# Replacements in a nanobody against an ABM domain-containing protein

The starting design was a nanobody (VHH) that rested its CDR1 and CDR2 loops against helices and strands of an ABM domain-containing protein. All structures here were modeled, so every effect on binding is a prediction rather than a measurement. Numbering is sequential along each chain.

Target: MPDHPIVNISVITPKPECFAEFMNLQLAQHHALRGKVDGLVGGRLFRSREDRDVVLVTMFESEDAALRFSRDERFTSHLARVRPLLERAVPGAYDVAYEVGSL

Starting design: QVQLVESGGGLVQPGGSLRLSCVASGFTTLQFIQQTFGWFRQAPGKEREGLSRITNPLLDDTSYSDSVKGRFTISRDNAKNTVYLQMNSLKPEDTAVYYCARLRNTELELANVDYWGQGTQVTVSS

Predicted starting complex, target first:
């Protein structure tokens, strides 16, 4: 098991008129990459109840794994497609402080 | 510990150019890549004002205040943990202390700054 997994949490706010298109592109990317991202432990995409924001949580086995994916053209090409749809986006790296149950 | 250190200031004639650098330490490569950075300045007797910012890679965007748009260019080199401000067509009113800043979010506002550099003096004088 990795000794120091990295949790990346991105809070993403699509432009109001672009929420559905953003979600469609995110879902297509998820399906295209499922099981094909080296070092990805898991992840979850949350959408706010008012369909305004999404929160993408991913866990990689290491910072190196996260960096490799951040430079992967499958990811950067996806970013180029979604970027015009975004009003705001705030990424960040986190450590797990505690956990309870399964999400 | 996070530190921002500016360099590249100095005395220059009107119409001249300078390139400011801001080396950010205390970040891993991944952490640096995810940050939004900005440049601010403070002229004598004036309030500190935002000039430009460069966002994290999700937005991959730059913005400029009206006073510098077209003359100044913000950029970054992620391999060197460094942010740059290329300043062209300098005017006497550009004379100020220039500060590098890390922004908590993507808005170029004083309230969003959580780390300041110590500043570098730029003087534009004939």
């Amino acid at each position: 098991m990795p000794d120091h997994p990295i949790v990346n949490i991105s809070v993403i706010t699509p432009k109001p008129e672009c929420f559905a298109e953003f979600m469609n592109l995110q879902l297509a990317q998820h399906h295209a990459l499922r099981g094909k991202v080296d070092g990805l432990v898991g992840g979850r995409l949350f959408r706010s109840r008012e369909d305004r924001d999404v929160v993408l949580v991913t866990m990689f086995e290491s910072e190196d794994a996260a960096l490799r994916f951040s430079r992967d053209e499958r990811f950067t090409s996806h970013l180029a497609r979604v970027r015009p749809l975004l009003e705001r986006a705030v990424p960040g790296a986190y450590d797990v402080a505690y956990e309870v149950g399964s999400l | 510990q996070v530190q921002l250190v500016e360099s590249g200031g100095g005395l220059v004639q009107p119409g001249g150019s300078l390139r400011l650098s801001c080396v950010a330490s205390g970040f891993t490569t991944l952490q640096f890549i995810q940050q939004t950075f900005g440049w601010f300045r403070q002229a004598p007797g004036k309030e500190r004002e935002g000039l430009s910012r460069i966002t994290n890679p999700l937005l991959d965007d730059t913005s400029y205040s009206d006073s510098v748009k077209g003359r100044f260019t913000i950029s970054r080199d992620n391999a060197k943990n460094t942010v740059y401000l290329q300043m062209n067509s300098l005017k006497p009113e550009d004379t100020a202390v220039y500060y590098c800043a890390r922004l908590r979010n993507t808005e170029l506002e004083l309230a969003n700054v959580d780390y300041w550099g110590q500043g570098t003096q730029v003087t534009v004088s004939s």

In CDR1, binder T28, T29 and L30 lay against target E63 and L67, while binder Q34 hydrogen-bonded to target N8 and the A93 backbone. In CDR2, binder residues 56 to 60 sat between target R83 and the strand carrying A89 and P91.

## Step 1: T to S at position 29

Binder T29 rested against target L67. With serine, predicted affinity was lower, and the nanobody could not be placed reliably. The lost methyl group may have mattered in this particular design.

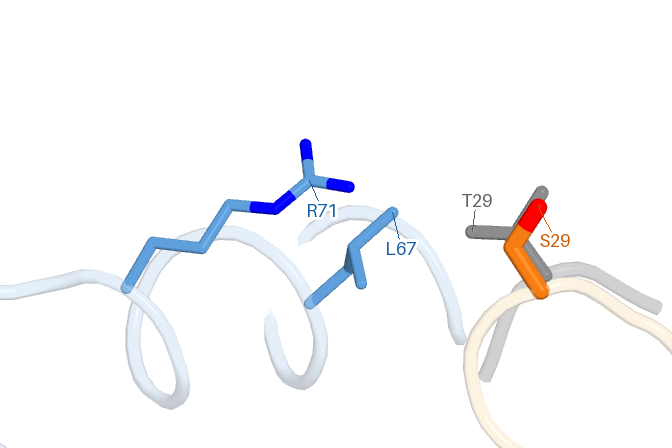
T to S at position 29 near target L67 and R71, with the old side chain gray, the new one orange and target residues blue. In every panel, a dashed line is a polar contact in that particular model; only those that persist from model to model count as bonds in the text.

## Step 2: N to L at position 56, D to I at position 60

Binder N56 hydrogen-bonded to the target's A89 backbone, and binder D60 formed a salt bridge with target R83. The variant was a poorer predicted binder with no dependable pose. Neither hydrocarbon side chain can make those polar interactions, so either replacement could have been responsible.

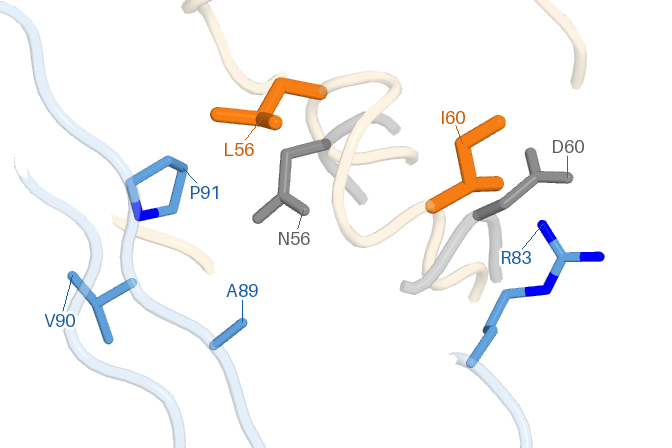
N to L at position 56 and D to I at position 60, near target R83, A89 and P91.

## Step 3: L to M at position 30, L to E at position 58

Binder L30 touched target E63 and L67, while binder L58 lay against target L79, A89 and P91. Predicted affinity decreased, and the pose became uncertain. A charge among nonpolar neighbors was a plausible cause, although methionine may have contributed.

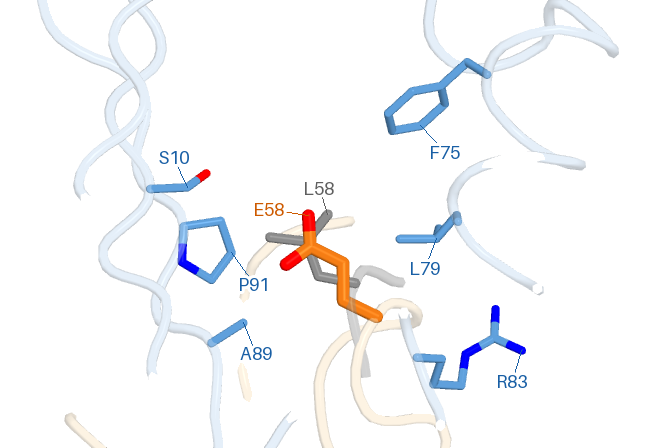
L to E at position 58, near target L79, A89 and P91.

## Step 4: L to D at position 58, L to I at position 59

Both binder leucines hydrogen-bonded to target R83 through their backbones, and the second also touched target L86, R88 and A89. Predicted affinity was lower, with no clear placement. Burying aspartate or adding isoleucine's branch near the backbone may have disturbed the loop.

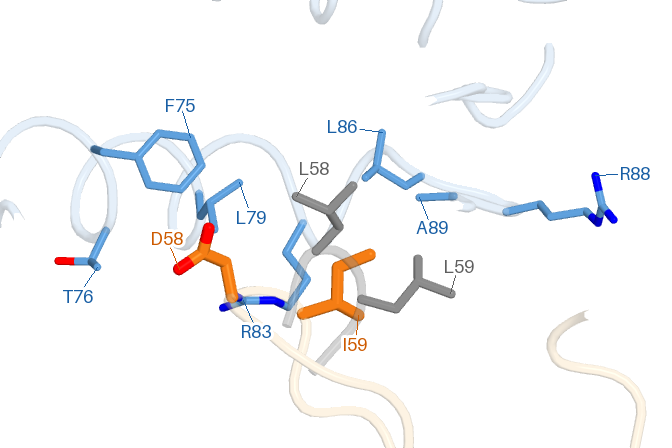
L to D at position 58 and L to I at position 59, overlaid on the earlier pose near target L79, R83 and L86.

## Step 5: I to L at position 33, L to Y at position 59

Binder I33 only grazed target L67, whereas binder L59 nestled against target L86, R88 and A89. The pair made a poorer predicted binder of uncertain orientation. Tyrosine may have been too bulky, but its effect was not isolated.

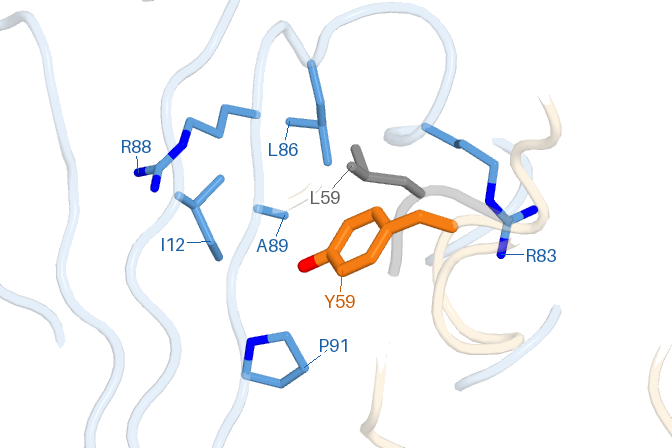
L to Y at position 59, overlaid on the earlier pose near target L86, R88 and A89.

## Step 6: D to Y at position 60

Binder D60 paired with the positive charge of target R83. Predicted affinity decreased with tyrosine, and no reliable complex emerged. The ring probably offered nothing to offset the missing salt bridge.

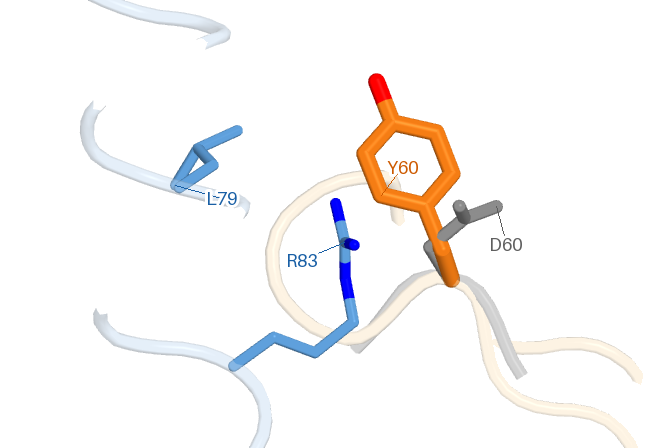
D to Y at position 60, near target L79 and R83.

## Step 7: N to G at position 105

Binder N105, in CDR3, had no consistent contact with the target. Predicted affinity increased, and this variant became the current lead. Glycine made no lasting contact either, and binder L59 lost its backbone hydrogen bond to target R83, so the contacts did not explain the gain.

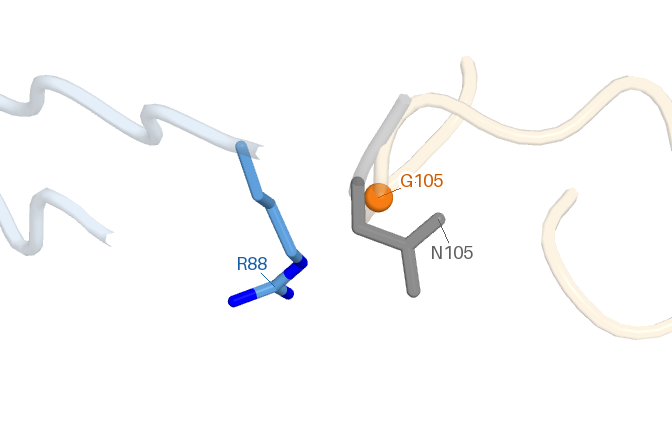
N to G at position 105, with target R88.

## Step 8: L to V at position 30, D to H at position 60

In the current lead, binder L30 touched and hydrogen-bonded to target E63, while binder D60 leaned on target R83. Predicted affinity was far lower, and the pose was unresolved. The shorter valine, the loss of negative charge beside arginine, or both could have been the cause.

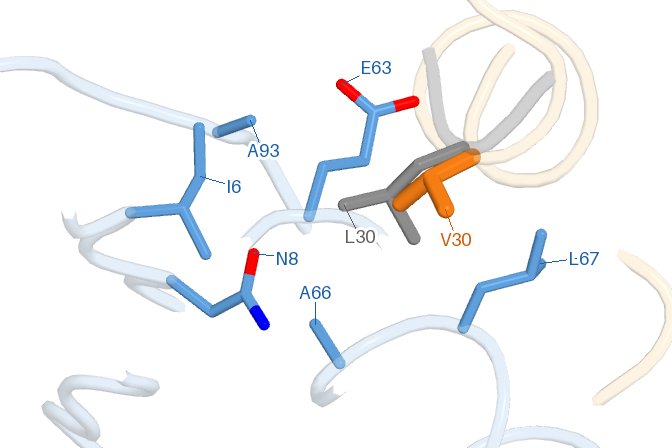
L to V at position 30, overlaid on the earlier pose near target E63, A66 and L67.

## Step 9: D to G at position 60

This replacement removed the binder side chain lying against target R83. The result was a poorer predicted binder without a settled placement, suggesting that aspartate was useful in this version of the loop.

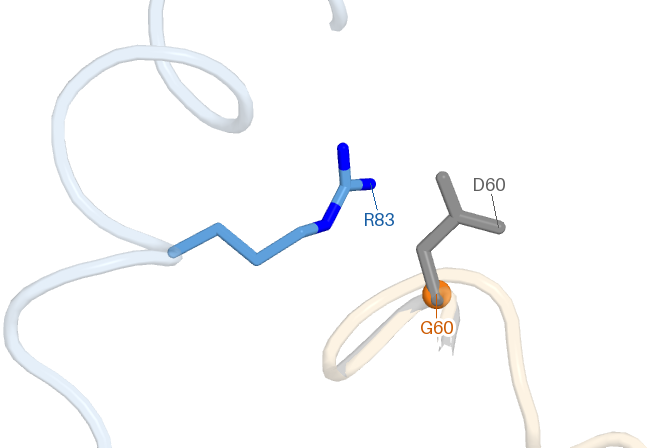
D to G at position 60, near target R83.

## Step 10: R to Y at position 104

Binder R104, in CDR3, had no regular partner on the target. Predicted affinity decreased, and the complex became poorly defined. Direct contacts offered no explanation.

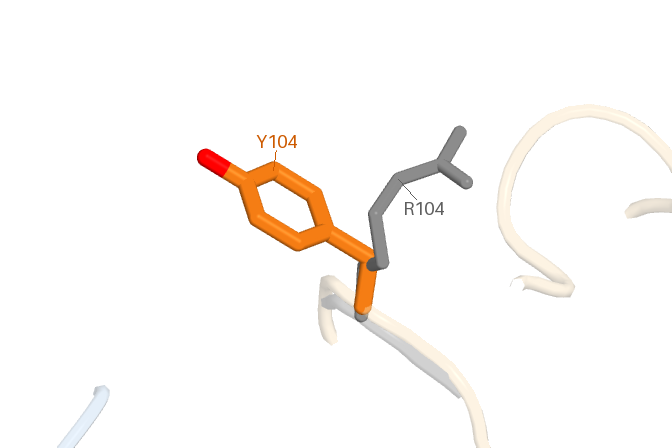
R to Y at position 104, with no target residue close enough to draw.

## Step 11: P to A at position 57

Binder P57 hydrogen-bonded to target R83 through its backbone. The alanine variant was a better predicted binder and became the current lead, retaining G105. Binder A57 kept that bond, and binder L59 regained its own to the same arginine. Removing proline's ring may have let the loop settle more comfortably.

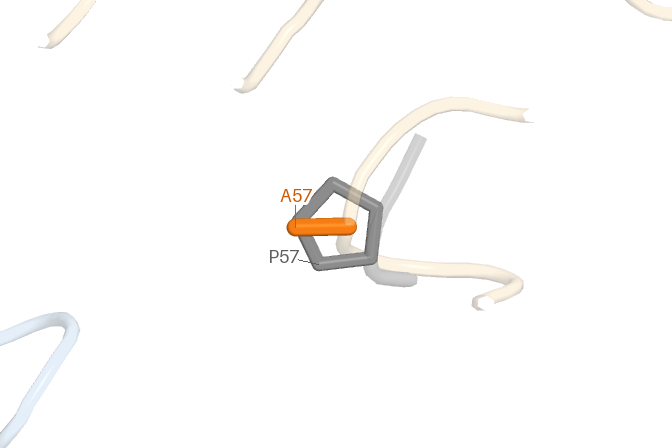
P to A at position 57, with no target residue close enough to draw.

## Step 12: A to G at position 111

Binder A111, in CDR3, did not steadily engage the target. Predicted affinity was about the same, and the replacement was not kept. Glycine also lacked a steady partner, consistent with a position outside the interface.

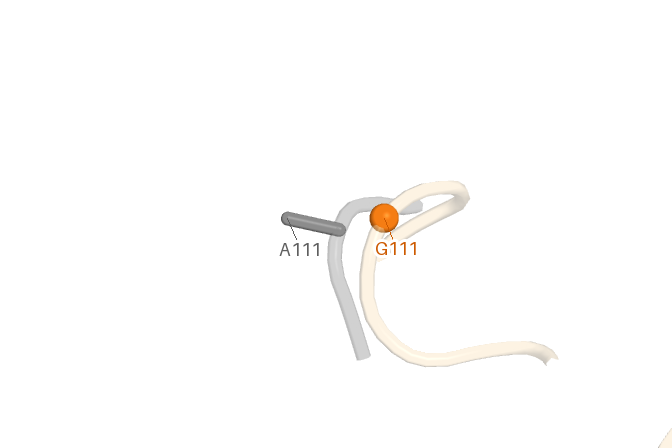
A to G at position 111, with no target residue within drawing range.

## Step 13: N to D at position 56

Binder N56 touched target P91 and hydrogen-bonded to the target's A89 backbone. Predicted affinity decreased sharply, leaving no trustworthy pose. Aspartate resembles asparagine in shape but is charged and lacks its hydrogen-bond donor, so the amide probably served to donate a bond to the target backbone.

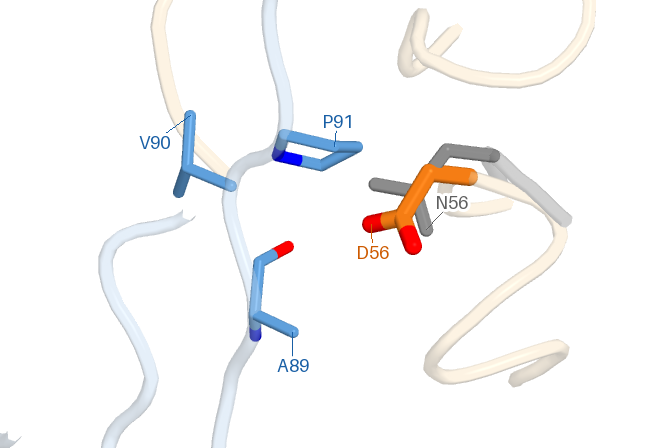
N to D at position 56, near target A89, V90 and P91.

## Step 14: A to Y at position 57, D to G at position 60

Binder A57 and D60 both met target R83, the former through its backbone. Predicted affinity was far higher, and both replacements entered the current lead.

Binder Y57 kept the backbone bond and added contacts with target S70, F75 and P91. Binder G60 only brushed target R83, while binder L30 gained contact with target A66. The aromatic ring plausibly covered a largely nonpolar patch beyond alanine's reach. Glycine alone had been unfavorable in step 9, which pointed toward tyrosine, but tyrosine was never tested alone, and glycine's flexibility may have helped it fit.

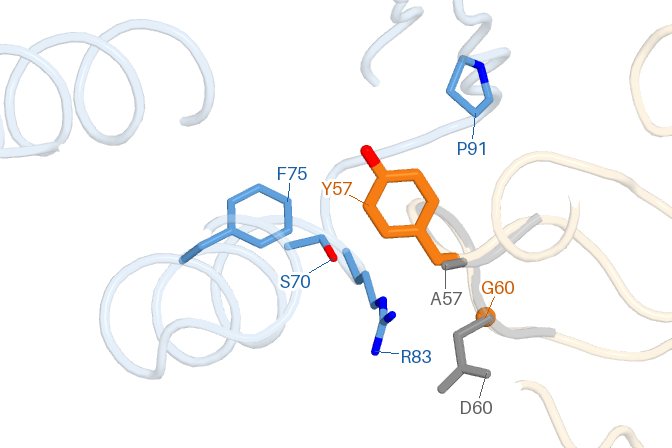
A to Y at position 57 and D to G at position 60, near target S70, F75, R83 and P91.

## Step 15: T to R at position 28, L to N at position 30

Binder T28 hydrogen-bonded to target E63, and binder L30 touched target E63 and A66. This was a far poorer predicted binder. Binder R28 formed a salt bridge with target D95 instead, and binder N30 touched target E63 and made a backbone bond to it, but the contacts with target A66 and L67 disappeared. The new polar interactions apparently could not make up for a looser fit along the helix.

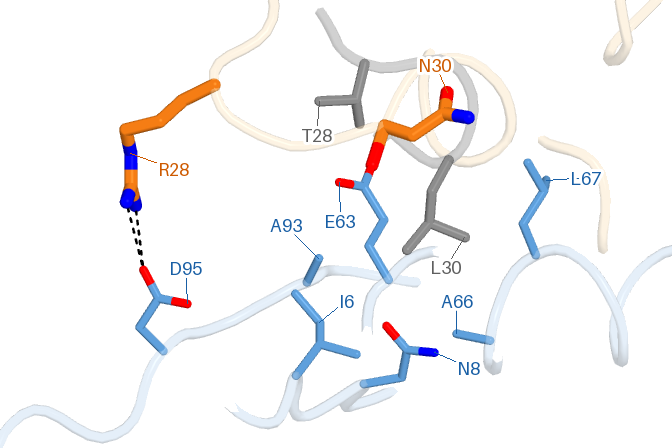
T to R at position 28 and L to N at position 30, near target E63, A66, L67 and D95.

## Step 16: L to Q at position 58

The side chain of binder L58 sat against target A89 and P91. With glutamine, predicted affinity was far lower and the placement doubtful. Together with steps 3 and 4, this suggested that the site disfavored polar side chains, even uncharged ones.

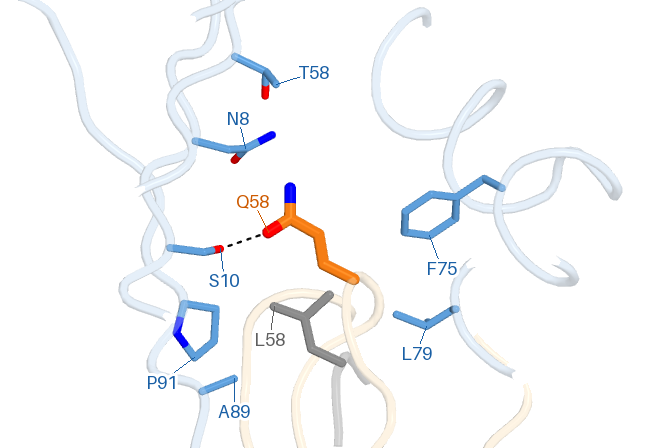
L to Q at position 58, near target F75, L79, A89 and P91.

## Step 17: T to S at position 29, A to S at position 111

Binder T29 touched target L67, while binder A111 had no stable contact. Predicted affinity was essentially unchanged, and the current lead stood. Binder S29 still reached target L67. In contrast to step 1, the methyl group seemed dispensable, perhaps because the altered CDR2 now steadied the complex.

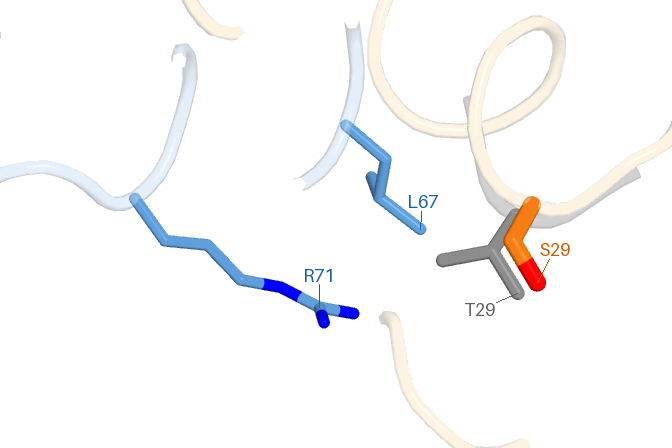
T to S at position 29, near target L67 and R71.

## Step 18: A to G at position 111

Binder A111 still lacked a consistent target partner. Glycine gave a comparable predicted binder and was not carried forward. As in step 12, it formed no lasting contact.

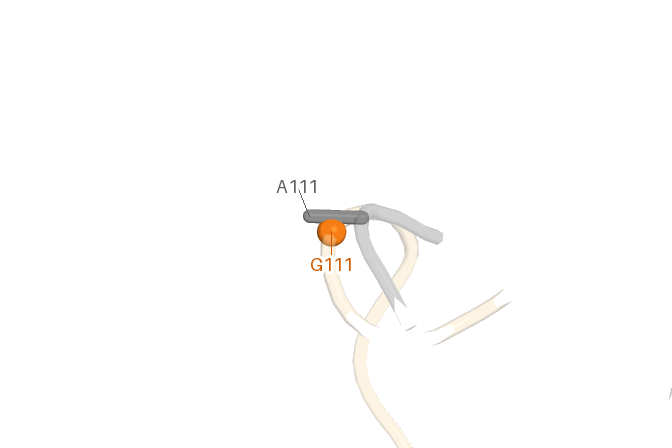
A to G at position 111, with no target residue near enough to show.

## The best design and what the target favors

The best design came from step 14 and was a far better predicted binder than the start, although its modeled interface was only moderately certain. It carried P to Y at position 57, D to G at position 60 and N to G at position 105.

Final design: QVQLVESGGGLVQPGGSLRLSCVASGFTTLQFIQQTFGWFRQAPGKEREGLSRITNYLLGDTSYSDSVKGRFTISRDNAKNTVYLQMNSLKPEDTAVYYCARLRGTELELANVDYWGQGTQVTVSS

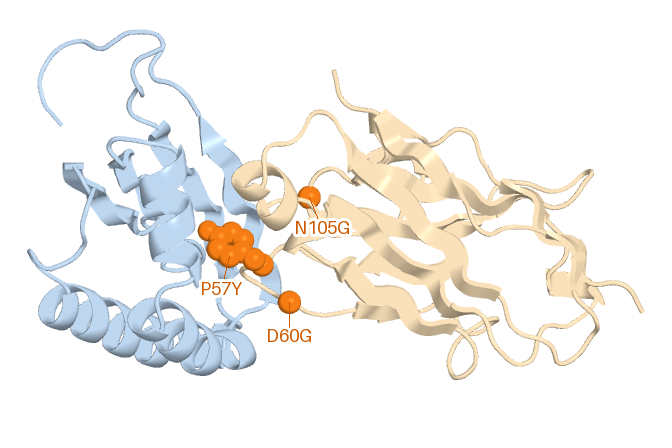
The final complex, with the target pale blue, the binder pale orange and side chains that differ from the start as orange spheres.

The predictions favor a binder CDR2 with a hydrogen-bonding amide at position 56, tyrosine at 57 paired with glycine at 60, and nonpolar leucines at 58 and, less certainly, 59. This arrangement covers target F75, A89 and P91 while offering backbone hydrogen bonds to target R83. In CDR1, they favor keeping T28 and the nonpolar L30 together against the target helix, with threonine or, in the final setting, serine at 29. Binder Q34 supplies hydrogen bonds but was never varied. In CDR3, they favor G105 and R104 for reasons the contacts leave open, and tolerate small residues at 111.

The replacements to avoid are aspartate at binder position 56, polar or charged side chains at 58, arginine at 28 combined with asparagine at 30, and removal of D60 without the accompanying tyrosine at 57.